# Fitting a minibinder to a pentapeptide repeat protein

The surface this binder covers lies near the C-terminal end of the target sequence, where a stretch of exposed backbone runs beside a helical patch of aliphatic and aromatic side chains. The target is a pentapeptide repeat-containing protein from Nocardia panacis, possibly just one domain of it. The 87-residue minibinder meets it mainly through its third and fourth helices.

Target sequence: MNLTGVALPGTDLRALCLPGARLSNADLRRADLRGAFLADADLRGANLTEANLAGAHLTNADLTGTRCDGANLREADLAGATMIATSLEATDLTDAHGAPRSLRDTVLTAAKGLSPDRIRDFYRATSEDGF

Starting binder: MIKEDLREAVEAAKEDEEASTEEGIEEFFDQLEEIADKYEGKELSEERMERLKNKIKQLKSIASLVPGDEELMEDILDKLLKIVESL

Predicted complex (target, then binder):
């Protein structure tokens, strides 16, 4: 489904089934995406500031350049997600599971809910060629 | 030279018993940011300087999440030294 650049701020999108959806540059600020199925979704450049993604399925999603500041990612599945140059400032990652494939250039300032073991997992995902 | 200044800072931090403390982390990464700013537009391409600054910022954010983790800080300093030697 092509939703490139769609404006859906504050919208109720709970449990919506959007695998492989094209959501690049979408405005999803404060959207309710709890339990949404976003596996393999293209979220490049999307704005998820303060969105609620609790329990969302983000397996293999492309979050390159995505803004997730203040977002709720509690219990989200991040396995294989690409998080290059993603902003995770003050993002709640409590009980998020799965290791992102890449965290190159991603900043985690004041991120919440990561146990020390999870922080080491995220640190390992910052290892990339070219630095 | 940026490489020499960065190497000196990283090696000093590796010998500093306070490097993994909250205060030590802030001081060290502030020092790295000041060195990068000093050499803006000089020895590195704009692209490589941007990548260096982004890596410094990323590693600061990770270290700041677990102050007092000496093992993690040592790994971060080792990674930074490798980055510096690749410049």
């Amino acid at each position: 489904m092509n939703l490139t650049g769609v404006a859906l701020p504050g919208t109720d999108l709970r449990a919506l089934c959007l695998p492989g959806a094209r959501l690049s540059n979408a405005d999803l600020r404060r959207a309710d995406l709890r339990g949404a199925f976003l596996a393999d979704a293209d979220l490049r450049g999307a704005n998820l500031t303060e969105a609620n993604l609790a329990g969302a399925h983000l397996t293999n999603a492309d979050l390159t350049g995505t803004r997730c500041d203040g977002a709720n990612l509690r219990e989200a599945d991040l396995a294989g997600a690409t998080m290059i140059a993603t902003s995770l400032e003050a993002t709640d990652l409590t009980d998020a599971h799965g290791a992102p494939r890449s965290l190159r250039d991603t900043v985690l300032t004041a991120a919440k809910g990561l146990s020390p073991d999870r922080i080491r997992d995220f640190y390992r995902a910052t290892s990339e060629d070219g630095f | 030279m940026i490489k020499e200044d960065l190497r000196e800072a990283v090696e000093a931090a590796k010998e500093d018993e306070e490097a993994s403390t909250e205060e030590g982390i802030e001081e060290f990464f502030d020092q790295l940011e000041e060195i990068a700013d000093k050499y803006e537009g000089k020895e590195l391409s704009e692209e490589r300087m941007e990548r260096l600054k982004n890596k410094i910022k990323q590693l600061k954010s990770i270290a700041s999440l677990v102050p007092g983790d000496e093992e993690l800080m040592e790994d971060i300093l080792d990674k930074l030294l490798k980055i510096v030697e690749s410049l």

All structures and binding effects described here are computed predictions, and none has been measured. Each trial is made on, and compared with, the best design so far, called the template.

## Helix 3 and the exposed target backbone

Trial 1 changes binder glutamate 50 to glutamine, glutamine 58 to aspartate and leucine 87 to isoleucine. Glu50 has no lasting target contact, Gln58 hydrogen bonds to the backbone of target Leu103 and Thr106 and rests on Thr126, and Leu87 touches target Phe131. The variant comes out behind in the prediction. It has no reliable pose, and this trial cannot separate the substitutions.

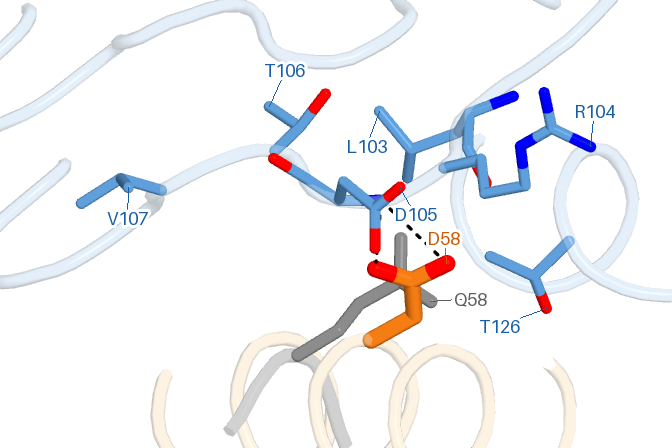
Binder glutamine 58 to aspartate, with the old side chain gray, the new one orange, and target Leu103 through Val107 and Thr126 blue. Here and below, any dashes link polar atoms that lie close in one sampled model; the discussion ignores those that don't recur across predictions.

Trial 2 changes binder leucine 59, which lies against target Tyr123, to valine. This is expected to hurt. The binder cannot be placed confidently, but valine may be too short to reach the ring.

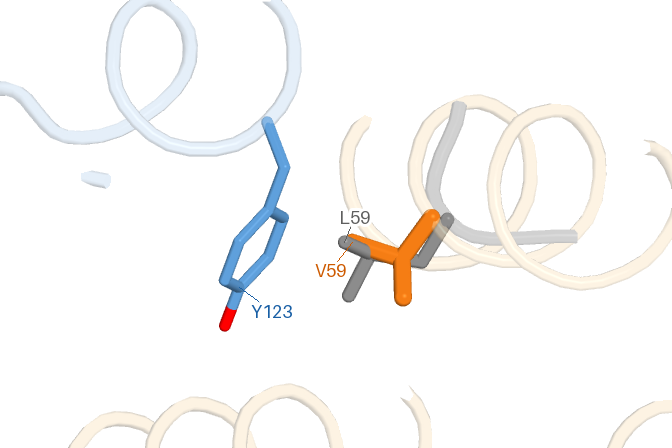
Binder leucine 59 to valine, beside target Tyr123.

Trial 3 takes binder glutamine 58 to aspartate alone, replacing the amide that bonds to target Leu103 and Thr106. The substitution is predicted to be damaging on this template. No dependable pose emerges, though losing a hydrogen bond donor is a possible cost in this setting.

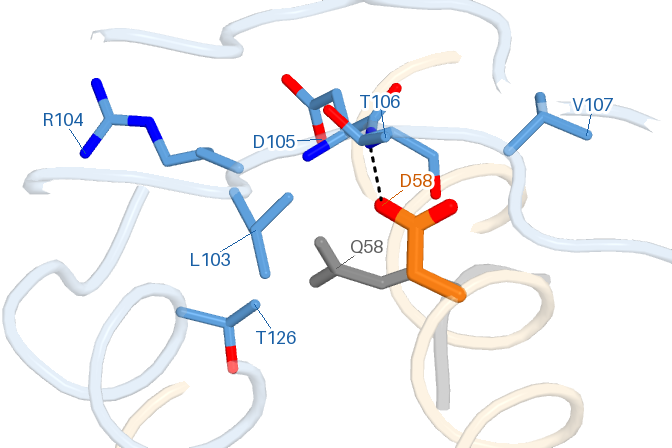
Binder glutamine 58 to aspartate, near target Leu103, Thr106 and Thr126.

## An outlying loop and the helix 4 face

Trial 4 changes binder glutamate 18, a loop residue without a steady target partner, to aspartate. It is predicted to be tolerated, with about the same result, so the template stays. The pose is uncertain, but little change is reasonable for a conservative swap outside the interface.

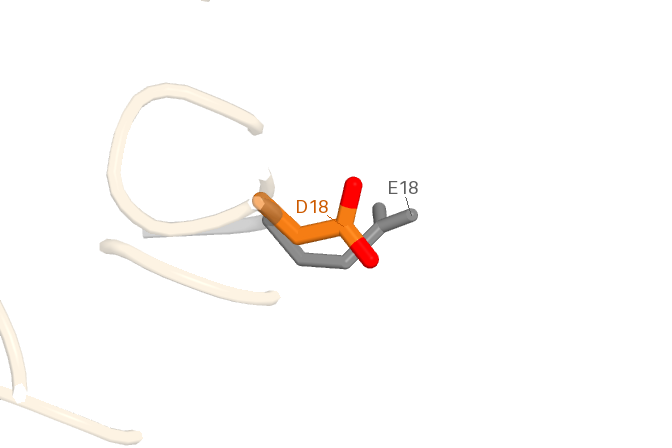
Binder glutamate 18 to aspartate, with no target residue close enough to draw.

Trial 5 changes binder arginine 48 to lysine, leucine 72 to valine and lysine 79 to tyrosine. Arg48 touches target Phe131, Leu72 and Lys79 lie against target Tyr123, and Lys79 also hydrogen bonds to target Thr126 and Ser127. In the prediction, the trio comes out behind. Without a trustworthy pose, the cause stays open.

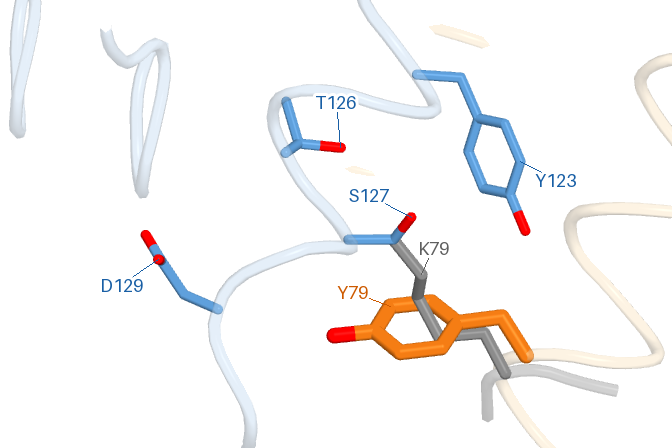
Binder lysine 79 to tyrosine, with target Tyr123, Thr126, Ser127 and Asp129.

Trial 6 changes binder valine 66 to alanine, glutamate 71 to aspartate and lysine 79 to aspartate. Val66 touches target Ile119, Glu71 has no steady partner, and Lys79 contacts target Tyr123, Thr126 and Ser127. This variant comes out far ahead in the prediction and becomes the template.

Binder Ala66 still touches Ile119, Asp71 grazes target Arg120, and Asp79 hydrogen bonds to Tyr123. Binder Asp75 also gains a salt bridge with Arg120, and binder Ile62 reaches Thr126. A carboxylate is a good partner for a tyrosine hydroxyl, and shorter side chains may let the helices settle closer, but the credit belongs to the set.

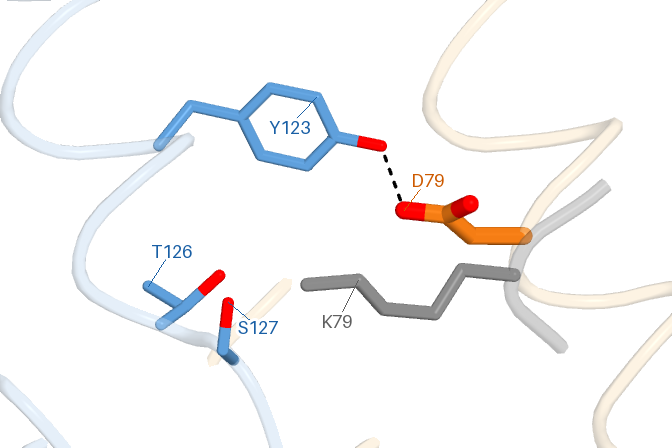
Binder lysine 79 to aspartate, with target Tyr123, Thr126 and Ser127.

## The middle of the interface

Trial 7 changes binder lysine 55, which hydrogen bonds to the backbone of target Thr126, to histidine. The swap is expected to hurt. His55 leans on target Phe131 and loses the bond, probably because it lacks lysine's reach.

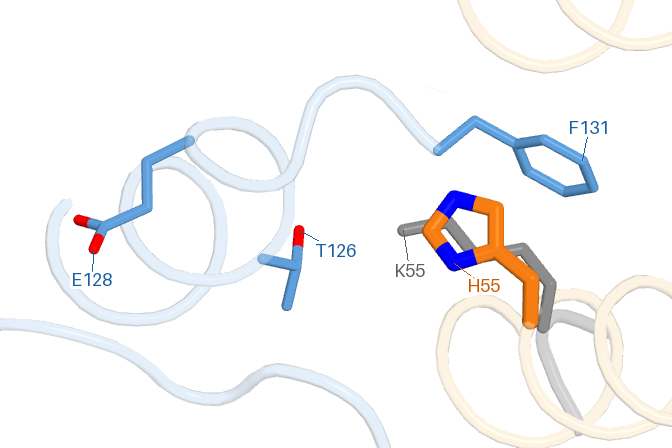
Binder lysine 55 to histidine, with target Thr126, Glu128 and Phe131.

Trial 8 changes binder glutamine 58 to aspartate on the current template, where Gln58 still bonds to target Leu103 and Thr106 and touches Thr126. Here it is predicted to be advantageous, and it is carried forward.

Asp58 lies against target Arg104 and hydrogen bonds to the backbone of target Asp105 and Thr106, despite Asp105's like charge. Binder Asn54 gains contact with Asp105 and binder Ile62 with target Phe122, while binder Lys57 leaves target Val107 and binder Ser61 loses its backbone bond to target Leu108. The same substitution falls behind in trial 3, so its value depends on the trial 6 changes, perhaps because they position the carboxylate to meet backbone NH groups.

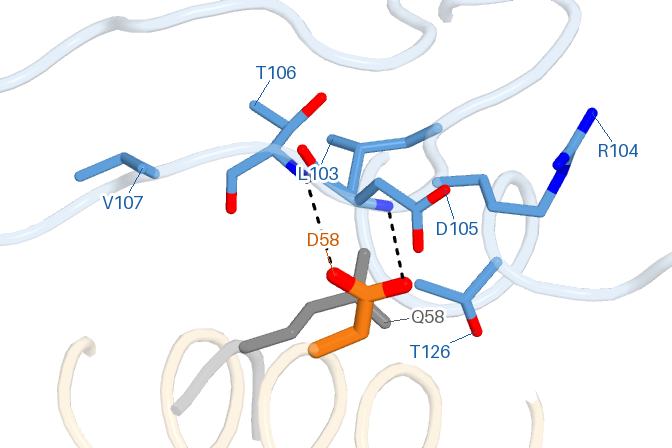
Binder glutamine 58 to aspartate, near target Arg104, Asp105 and Thr106.

Trial 9 changes binder serine 61 to alanine, isoleucine 62 to phenylalanine and alanine 66 to glycine. Ser61 touches target Leu108, Ile62 sits among target Phe122, Tyr123 and Thr126, and Ala66 meets target Ile119. Together they are predicted to be severely damaging. Ala61 keeps its contact and Phe62 additionally reaches target Leu103 and Leu108, but Gly66 hardly meets Ile119. Binder Asp58 also comes off target Arg104, and binder Asp75 loses its backbone bond to Tyr123. The ring may wedge the surfaces apart, or glycine may loosen the loop.

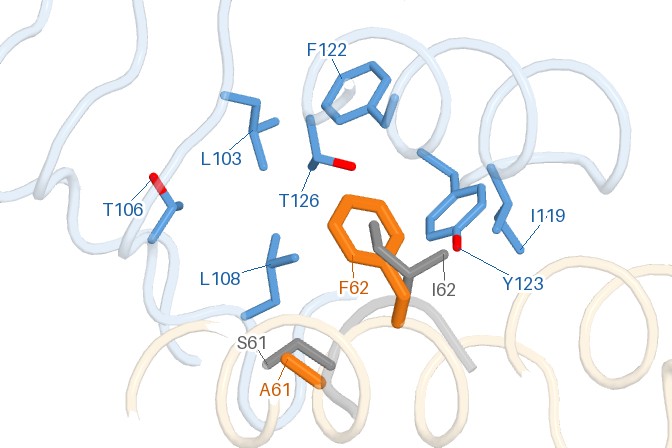
Binder isoleucine 62 to phenylalanine and serine 61 to alanine, near target Leu103, Leu108, Phe122 and Tyr123.

Trial 10 changes binder leucine 52 to phenylalanine, leucine 59 to isoleucine and leucine 72 to phenylalanine. Leu52 touches target Phe131, Leu59 target Tyr123, and Leu72 target Arg120 and Tyr123. The variant comes out about level in the prediction and is not kept. All three retain their partners, Phe72 adds target Ile119 and binder Arg48 settles on Phe131. Those gains may be offset by the loss of Asn54's contacts and Asp75's backbone bond on the binder side.

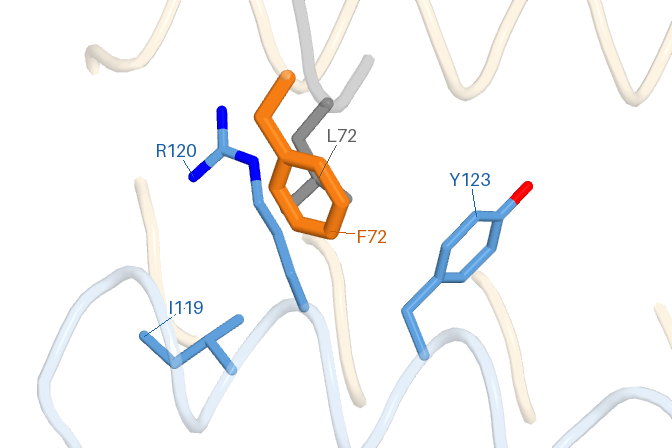
Binder leucine 72 to phenylalanine, with target Ile119, Arg120 and Tyr123.

Trial 11 changes binder leucine 59, still against target Tyr123, to histidine. This is expected to hurt badly. No reliable pose results, but alongside valine and isoleucine it suggests a need for a nonpolar side chain of leucine's size.

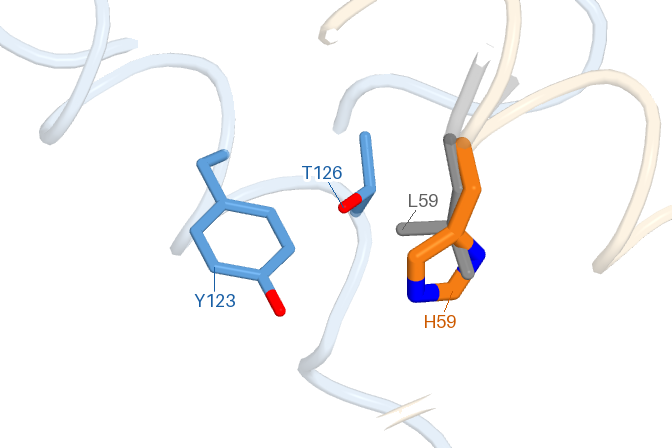
Binder leucine 59 to histidine, with target Tyr123 and Thr126.

Trial 12 changes binder serine 61, which touches target Leu108, to tyrosine. The prediction puts it far behind. Its placement is uncertain, though there may simply be no room for a ring here.

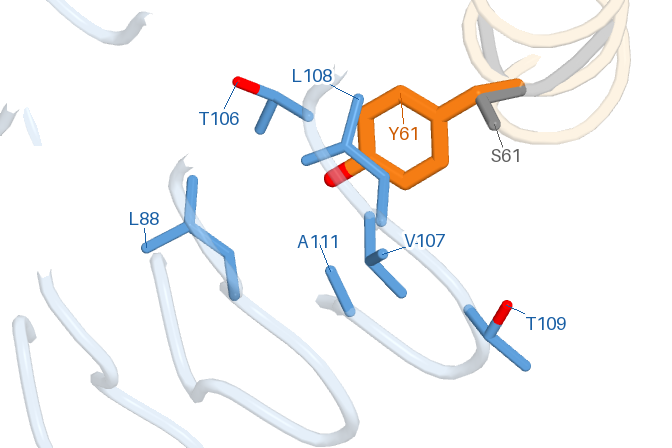
Binder serine 61 to tyrosine, overlaid on the template's pose near target Thr106, Val107 and Leu108.

Trial 13 changes binder aspartate 58 to asparagine, serine 64 to glutamate and aspartate 71 to glutamate. Asp58 contacts target Arg104, Asp105 and Thr106, Ser64 has no steady partner, and Asp71 grazes target Arg120. The combination is predicted to be damaging. Glu64 stays free and Glu71 forms a salt bridge with Arg120, but binder Ala66 leaves target Ile119. Asn58 reverts to glutamine's contacts, which plausibly undoes the gain of trial 8.

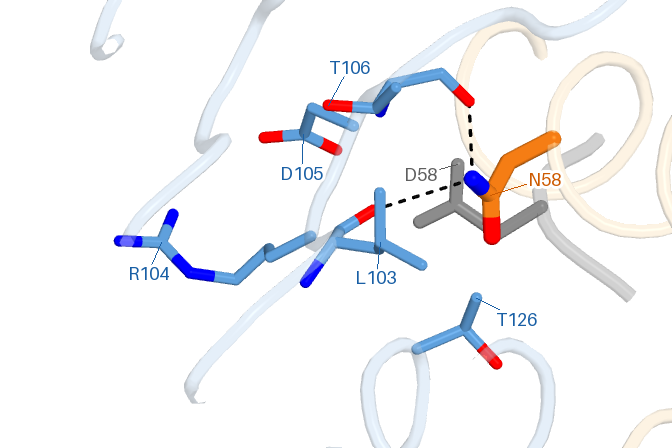
Binder aspartate 58 to asparagine, with target Leu103 through Thr106 and Thr126.

## The end of helix 3 and the adjoining loop

Trial 14 changes binder isoleucine 62 to tryptophan, leucine 65 to tryptophan and serine 86 to phenylalanine. Ile62 touches target Phe122, Tyr123 and Thr126, Leu65 meets target Ile119, and Ser86 brushes target Phe131. The variant comes out far behind in the prediction. The tryptophans spread over more of the target, including Leu93, Leu103 and Leu114, while Phe86 finds no steady partner. The pose shifts and binder Lys55 loses its bond to Thr126, suggesting that the bulk displaces the binder.

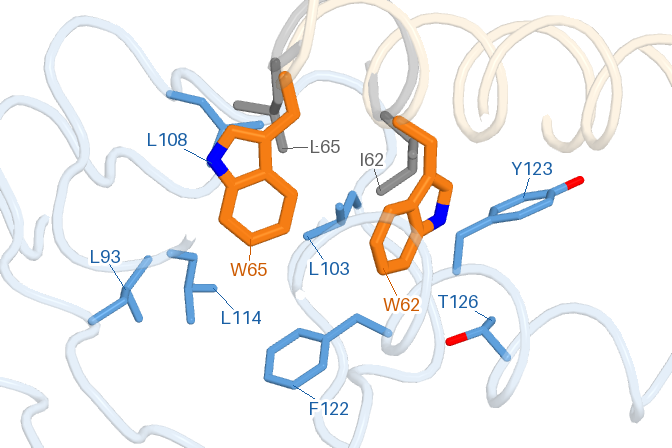
Binder isoleucine 62 and leucine 65 to tryptophan, with the old binder overlaid on the new pose near target Leu103, Leu108, Phe122 and Tyr123.

Trial 15 changes binder arginine 48 to methionine, leucine 65 to isoleucine and aspartate 69 to tyrosine. Arg48 only brushes target Phe131, Leu65 touches target Ile119, and Asp69 grazes target Arg120. The set is expected to help and becomes the template. Met48 rests on Phe131, Ile65 moves to target Leu108, and Tyr69 covers target Pro116 and Ile119 while bonding to the Pro116 backbone. Better nonpolar packing at both ends may outweigh binder Asn54's lost contacts with target Asp105.

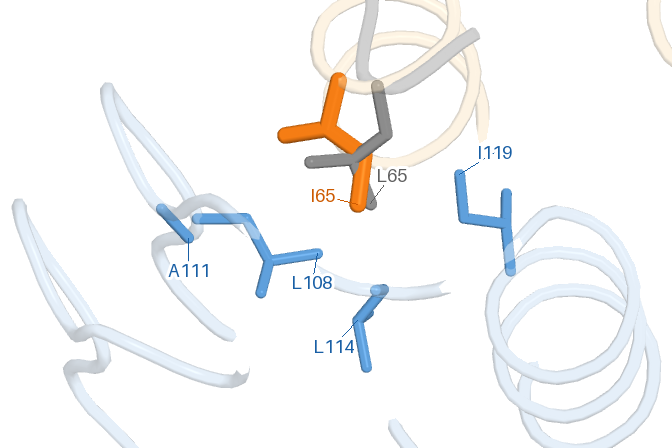
Binder leucine 65 to isoleucine, with target Leu108, Ala111, Leu114 and Ile119.

Trial 16 changes binder tyrosine 69 to aspartate, aspartate 75 to glutamate and isoleucine 83 to leucine. Tyr69 covers target Pro116 and Ile119, Asp75 bonds to target Arg120 and Tyr123, and Ile83 touches target Phe131. These are predicted to be strongly damaging. Asp69 takes over the Arg120 salt bridge, Glu75 merely rests on Tyr123, and Leu83 keeps its partner. Uncovering Pro116 and losing Asp75's bonds could both contribute.

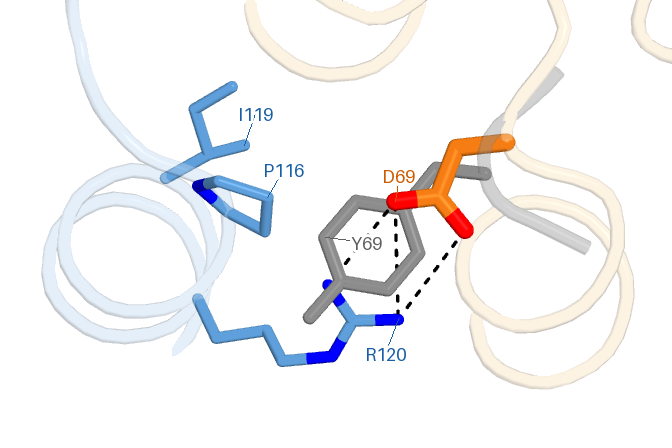
Binder tyrosine 69 to aspartate, with target Pro116, Ile119 and Arg120.

Trial 17 changes only binder tyrosine 69, the partner of target Pro116 and Ile119, to lysine. It comes out far behind in the prediction. Lys69 makes no lasting contact, and distant binder Leu87 leaves target Phe131. This supports a role for the tyrosine, although repulsion from target Arg120 could add to the cost.

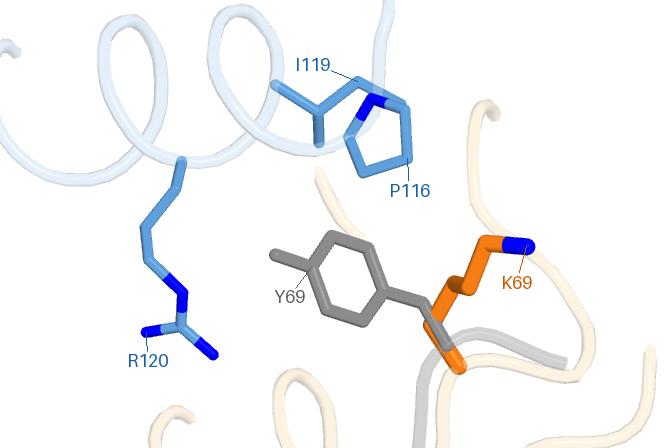
Binder tyrosine 69 to lysine, with target Pro116, Ile119 and Arg120.

## The whole interface

The best design is the trial 15 template, which carries the substitutions of trials 6, 8 and 15. It comes out far ahead of the start in the prediction, with a confidently modelled interface.

Final binder: MIKEDLREAVEAAKEDEEASTEEGIEEFFDQLEEIADKYEGKELSEEMMERLKNKIKDLKSIASIAPGYEDLMEDILDDLLKIVESL

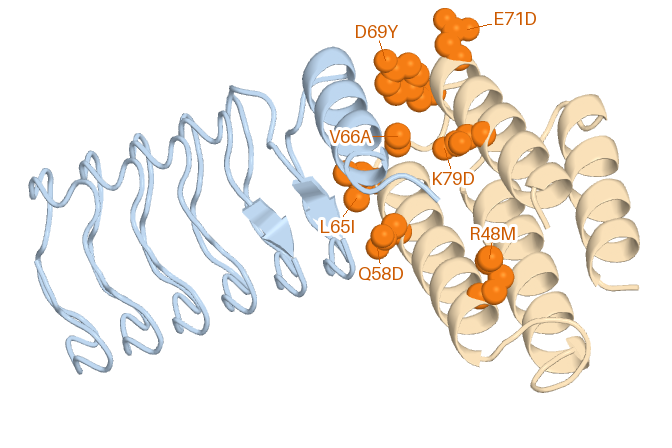
The final complex, with the target pale blue, the binder pale orange and side chains that differ from the start as orange spheres.

The predictions favor medium-sized nonpolar side chains around target Tyr123, supplied by binder Leu59, Ile62, Leu72 and Ile76. At one end, binder Met48, Leu52, Ile83 and Leu87 gather around target Phe131. At the other, binder Ile65 meets target Leu108 and binder Tyr69 covers target Pro116 and Ile119.

The favored polar contacts join binder Asp79 to target Tyr123, binder Asp75 to target Arg120, and binder Lys55 and Asp58 to the target backbone, with Asp58 helping only after the trial 6 changes. Single substitutions argue against binder histidine at 55, valine or histidine at 59, tyrosine at 61 and lysine at 69. Aromatic residues at 62 also look unfavorable, though tried only in combinations: they touch more of the target, yet those designs fall far behind in the prediction.